The binder, a nanobody, covers a patch of strands and loops on a DUF2147 domain-containing protein from Bacteroidota. Basic side chains line the strands, while the loops supply acidic and hydrophobic ones.

Target: MKYILTSIFLMLTIGIHAQSVTGKWQTIDDETGKVRSVVEIYSDNGKVFGKIIEITDKSRQDRVCEACTGSNKDKPILGMVIIKDLEKDDDEWEDGTILDPESGKVYKCYITLEETNKLKVRGFIGFSLLGRTQYWTRVQ

Starting nanobody: QVQLVESGGGLVQPGRSLRLSCAASGYISSSYDIAWYRQAPGKQRELVASIISGTNTEYADSVKGRFTISRDNGKNTVYLQMNSLKPEDTAVYYCNVDGDRYWGQGTQVTVSS

Predicted structure:
């Protein structure tokens, strides 16, 4: 009986690490519903970012962000950091932005881990807080 | 590019119903939030109804229980069913997709005896 209590305590200290938003995530194409890309979500200096590391359609590997403004104008979409400056607040990563390379628009963004392998990605704008929601799946 | 065209507005008596339609020229992904706004003369545009995250409907308190937002994926069309209309529902109604990105030009609804 006494050995069970010791094992339970050890398991509690180990089990807190598995629920991060960081990692590789498959994104969808809003028009087709099919996997469009892989985004790597990572931490840097206490903030969370996302970079396109793979584009599924091989014919689109060399596309640039023609619709972007500023420093992203005409830059390659592959390798672009599209999620910036998310900050963790309870179970959400919020107060950041997401760029849509197709439209060049930048949305306010939050993300939540709905399930271990299911990420809610919400981009929005204006007083209504309306915009767009996608669900990304973790690359295994 | 998505173009939005509203229709179905008109002049009706209080207590009657209207159904607004919003036809889109391009595909409206289930990822896009969809909304109806209205603007009465001299007032700010206000959110009336929305579909958020593809499934969650929300309504302004003033229309809750009377208005229903819906979409027909097969026809690429968004609807606002407006029942039990009141004079205070008089406004230009606008269809909206993807936040501030896509707007229609509006359709007039006038509720008057």
């Amino acid at each position: 009986m006494k050995y069970i209590l010791t094992s339970i305590f050890l398991m509690l200290t180990i089990g807190i690490h598995a629920q991060s938003v960081t990692g590789k995530w498959q994104t969808i194409d809003d028009e087709t519903g099919k996997v469009r890309s892989v985004v790597e979500i990572y931490s840097d200096n206490g903030k969370v970012f996302g970079k396109i590391i793979e584009i599924t359609d091989k014919s689109r590997q060399d596309r640039v962000c023609e619709a972007c403004t500023g420093s992203n104008k005409d830059k390659p979409i592959l390798g672009m950091v599209i999620i910036k400056d998310l900050e963790k607040d309870d179970d959400e990563w919020e107060d950041g932005t997401i760029l849509d390379p197709e439209s060049g628009k930048v949305y306010k963004c939050y993300i939540t881990l709905e399930e271990t392998n299911k990420l809610k990605v919400r981009g929005f704008i204006g007083f209504s807080l309306l915009g767009r929601t996608q669900y990304w799946t973790r690359v295994q | 590019q998505v173009q939005l065209v509203e229709s179905g507005g008109g002049l009706v008596q209080p207590g009657r119903s209207l159904r607004l339609s919003c036809a889109a020229s391009g595909y409206i992904s289930s990822s896009y939030d969809i909304a109806w706004y209205r603007q009465a003369p001299g007032k700010q545009r206000e959110l009336v109804a929305s579909i958020i995250s593809g499934t969650n409907t929300e309504y302004a308190d003033s229309v809750k229980g009377r208005f229903t937002i819906s979409r027909d994926n097969g026809k690429n069309t968004v609807y606002l069913q407006m029942n039990s209309l009141k004079p205070e529902d008089t406004a230009v109604y606008y269809c909206n997709v993807d936040g501030d990105r896509y707007w229609g030009q509006g359709t007039q609804v006038t509720v008057s005896s």

Numbering is sequential along each chain, not by antibody convention. All structures and binding effects are computed and would need experiments to confirm. Each round makes swaps in the incumbent, the best nanobody so far.

## Round 1

Problem: Indicate whether S31R with D98F raises, lowers or preserves predicted binding.

Solution: Lowers it sharply, leaving no reliable pose. S31, in CDR1, hydrogen-bonds to target D30 and T133. D98, in CDR3, hydrogen-bonds to target Y107 and forms a salt bridge with R132. Both replacements are bulky, and either could be responsible.

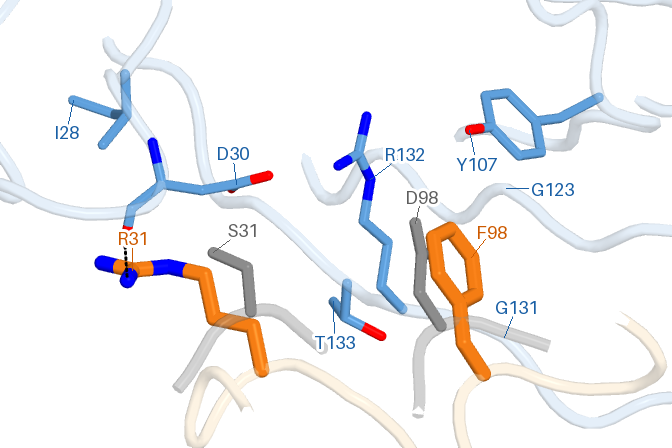
S31R and D98F near target D30, Y107, R132 and T133, with old side chains gray, new ones orange and target residues blue. In every panel, a dashed line is a polar contact in that particular model; the discussion ignores those that don't recur across predictions.

## Round 2

Problem: Compare the Y27F, S53I variant with the incumbent: which is predicted to bind more tightly?

Solution: The variant, which becomes the incumbent. F27, in CDR1, rests on target E31 as tyrosine did. In CDR2, I53 gives up serine's hydroxyl but still packs against target T133, now hydrogen-bonding through its backbone. Binder G54 gains a backbone hydrogen bond to target K120, while binder Y32 leaves target D30. Isoleucine may suit the strand surface, though neither swap is tested alone.

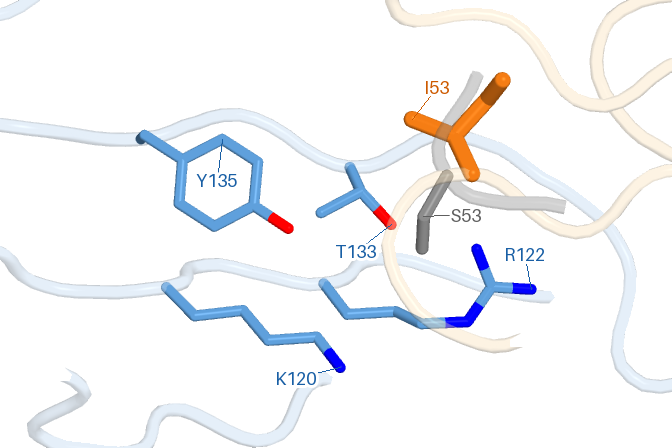
S53I beside target K120, R122, T133 and Y135.

## Round 3

Problem: Does D33G with S50T improve predicted binding, or is it a liability?

Solution: It's a severe liability, with no dependable pose. D33, in CDR1, forms a salt bridge with target R122, packs on L130 and G131, and hydrogen-bonds to the G131 backbone. Glycine removes that side chain, a plausible cause, although CDR2's S50, against target L130, also changes.

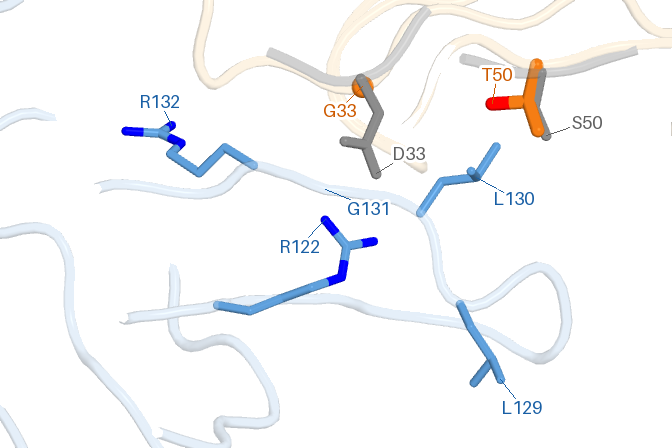
D33G and S50T, overlaid on the earlier pose, near target R122, L130 and G131.

## Round 4

Problem: Indicate whether D33E with T55Y raises, lowers or preserves predicted binding.

Solution: Lowers it greatly, and the pose becomes uncertain. Glutamate keeps the charge but may be too long to engage both target R122 and G131. Tyrosine also adds bulk in CDR2, where T55 only grazes target Y110 and K120.

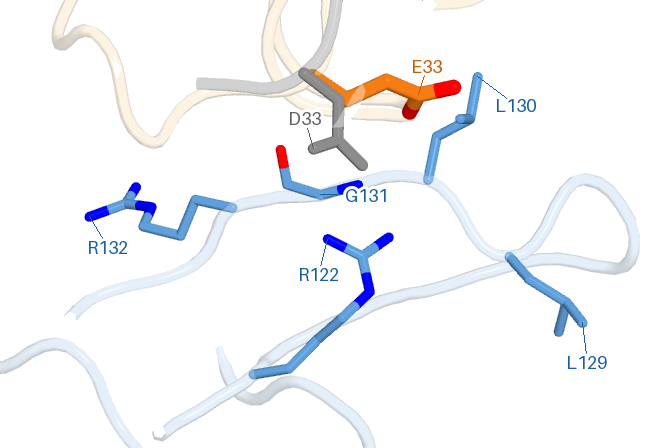
D33E, overlaid on the earlier pose, near target R122 and G131.

## Round 5

Problem: Which is predicted to bind more tightly, the Y32R, I52L variant or the incumbent?

Solution: The incumbent, by far; the variant has no convincing placement. Y32, in CDR1, lies against target R132, which another arginine might repel. Leucine also reshapes the side chain that CDR2's I52 packs on target L130.

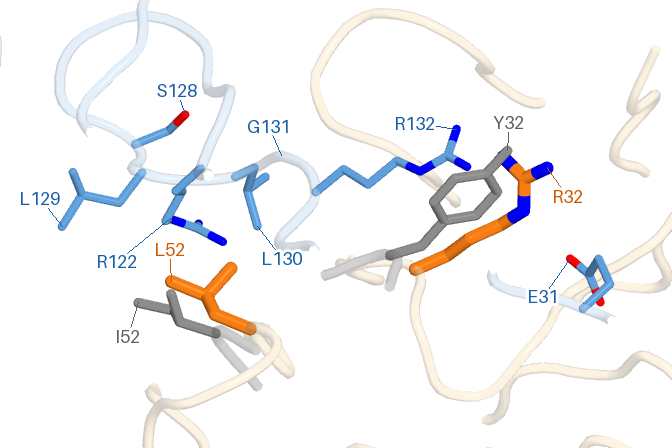
Y32R and I52L near target L130 and R132.

## Round 6

Problem: Does S31T with D100W help or hurt predicted binding?

Solution: It hurts. T31 keeps the hydrogen bond to target D30 and the backbone pairing with T133, but loses serine's side-chain bond to T133. In CDR3, position 100 trades packing on target I125 for K105. Binder Y32 regains target D30, and binder S50 leaves target L130. These shifts don't single out a cause.

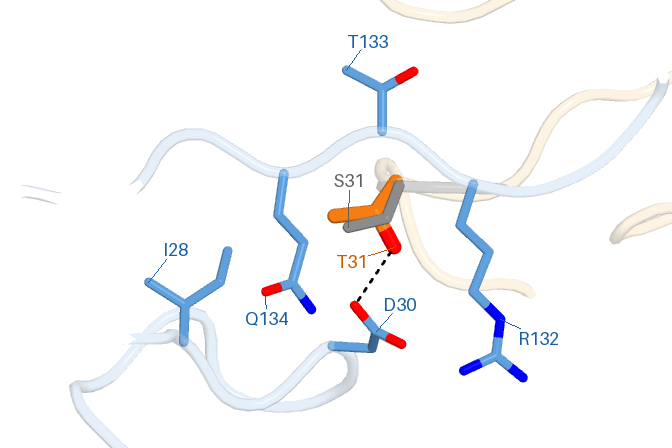
S31T beside target D30 and T133.

## Round 7

Problem: Indicate whether S31Y with D100W raises, lowers or preserves predicted binding.

Solution: Lowers it steeply, with no trustworthy pose. Round 6 also carries W100, so the further drop traces to tyrosine in place of threonine at 31. The ring probably cannot fit where serine meets target D30 and T133.

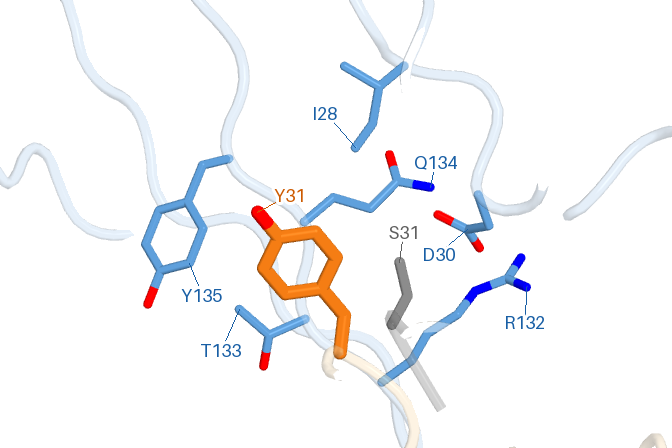
S31Y beside target D30, R132 and T133.

## Round 8

Problem: Compare the Y32W, S50A variant with the incumbent: which has tighter predicted binding?

Solution: Neither; they look equivalent, and the incumbent stays. W32 still lies on target R132, as aromatic rings often do with arginine. A50 still contacts target L130, suggesting the hydroxyl is dispensable, although framework Y37 stops packing there.

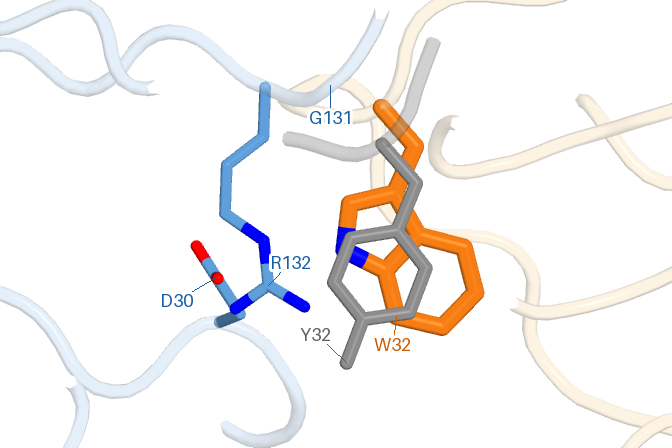
Y32W beside target R132.

## Round 9

Problem: Does D98G with G99A improve predicted binding, or is it a liability?

Solution: It improves it, and both swaps carry forward. Position 98 loses its salt bridge with target R132 and now just brushes G131. A99 packs on target I125 and L130, which glycine scarcely reached. Binder R101 no longer sits near the like-charged target R132, and binder S50 leaves target L130. Better hydrophobic packing and less repulsion may outweigh the lost salt bridge.

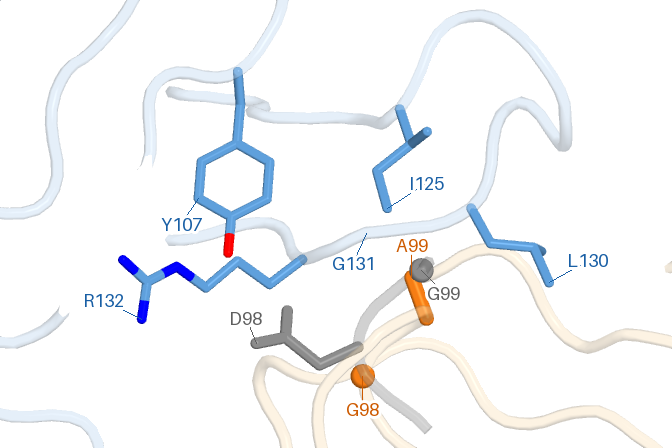
D98G and G99A near target I125, L130 and R132.

## Round 10

Problem: Indicate whether D33S with I53L raises, lowers or preserves predicted binding.

Solution: Lowers it heavily, and no clear pose emerges. Serine cannot form aspartate's salt bridge with target R122, and leucine changes the shape presented to target T133.

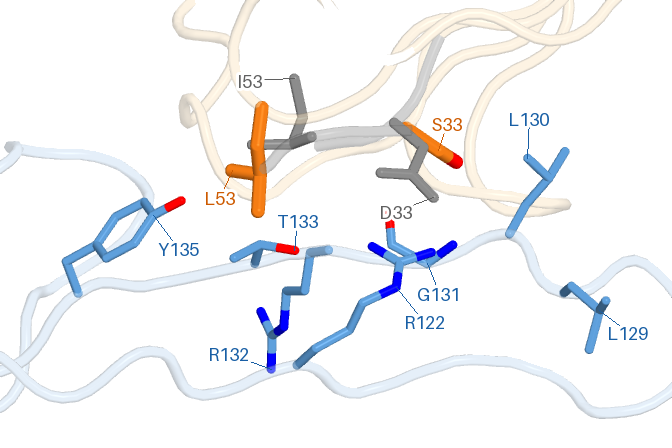
D33S and I53L, overlaid on the earlier pose, near target R122 and T133.

## Round 11

Problem: Which is predicted to bind more tightly, the D33S, I53S variant or the incumbent?

Solution: The incumbent, by a wide margin; the variant's placement is unresolved. Serine at 53 is compatible with the starting pose against target T133, so suspicion falls mainly on losing aspartate's pairing with target R122.

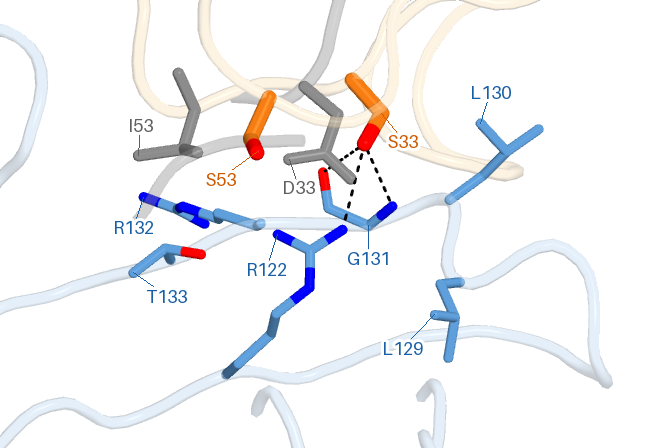
D33S and I53S near target R122, G131 and T133.

## Round 12

Problem: Is Y32R with I52F a predicted improvement or a liability?

Solution: A major liability, without a credible pose. As in round 5, arginine replaces the ring against target R132, making repulsion a reasonable suspect. However, I52, now only skimming target R122 and L130, changes in both rounds too.

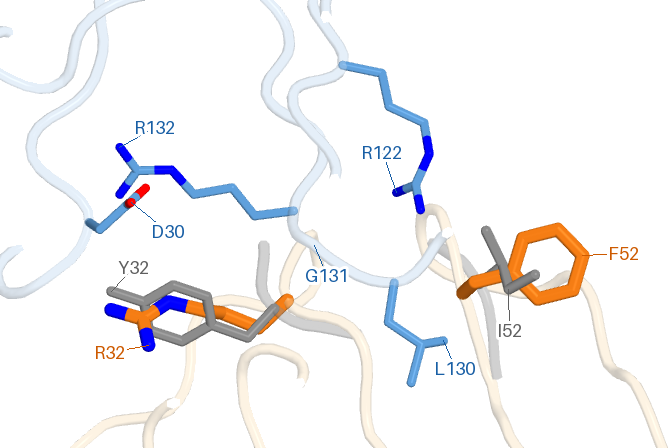
Y32R and I52F, overlaid on the earlier pose, near target R122, L130 and R132.

## Round 13

Problem: Indicate whether S31Q with D100Y raises, lowers or preserves predicted binding.

Solution: Lowers it drastically, leaving the pose in doubt. Glutamine may be too long for serine's place beside target D30. Binder D100 now forms a salt bridge with target K105 while packing on I125, and tyrosine removes its charge.

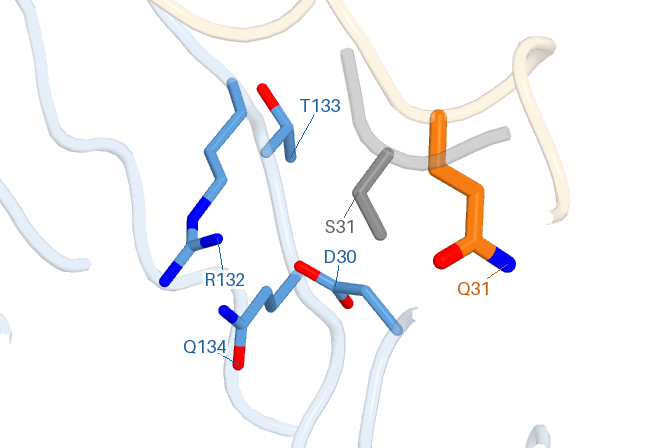
S31Q beside target D30 and T133.

## Round 14

Problem: Compare the Y32S, I53F variant with the incumbent: which has tighter predicted binding?

Solution: The incumbent, overwhelmingly; the variant finds no settled pose. Serine removes the ring covering target R132, while phenylalanine may crowd target T133. Their effects cannot be separated.

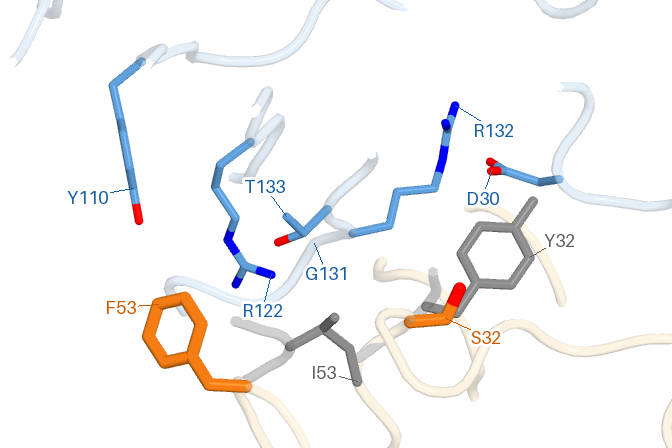
Y32S and I53F near target R132 and T133.

## Round 15

Problem: Does S31L with D33Y help or hurt predicted binding?

Solution: It hurts badly, with no reliable placement. Leucine's side chain cannot hydrogen-bond to target D30, and tyrosine offers target R122 no charge. Both also add bulk where the backbones pair, which probably disrupts the fit.

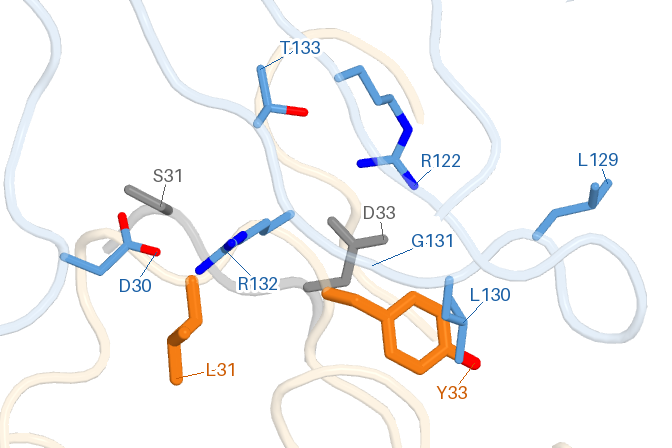
S31L and D33Y, overlaid on the earlier pose, near target D30, R122 and G131.

## Round 16

Problem: Indicate whether S31N with T55E raises, lowers or preserves predicted binding.

Solution: Lowers it. N31 keeps the backbone pairing with target T133 and packs against it, but loses the hydrogen bond to D30. E55 retains the bond threonine now makes to target Y110 and adds a salt bridge with K120. The loss at D30 may outweigh that gain.

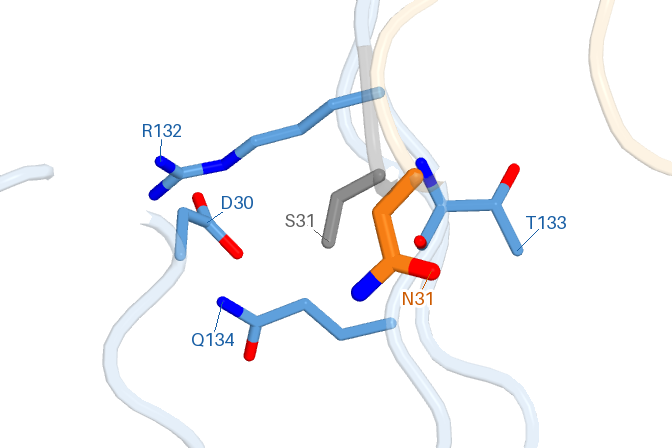
S31N beside target D30 and T133.

## What the target wants

The best design, from round 9, carries Y27F, S53I, D98G and G99A. It has a confidently modelled interface and is predicted to bind far better than the start.

Final nanobody: QVQLVESGGGLVQPGRSLRLSCAASGFISSSYDIAWYRQAPGKQRELVASIIIGTNTEYADSVKGRFTISRDNGKNTVYLQMNSLKPEDTAVYYCNVGADRYWGQGTQVTVSS

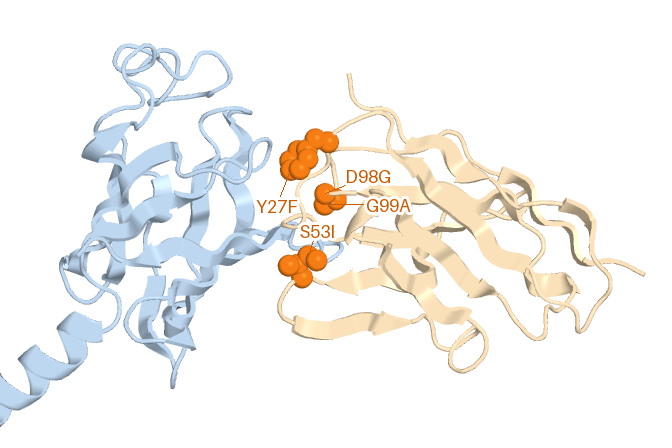
The final complex, with the target pale blue, the binder pale orange and side chains changed from the start as orange spheres.

The predictions favor a CDR1 whose backbone pairs with target G131 and T133. They prefer a small serine at 31 to reach target D30, an aromatic ring at 32 over target R132, and aspartate at 33 for target R122.

Around that core, they favor binder F27 on target E31, I53 on target T133, and G98 with A99, whose methyl meets target I125 and L130. Binder D100 pairs with target K105, and binder G54 and T55 hydrogen-bond to target K120 and Y110, respectively.

They argue against enlarging position 31, putting arginine or serine at 32, or replacing D33, even with glutamate. Because the swaps come in pairs, most of these preferences remain inferences.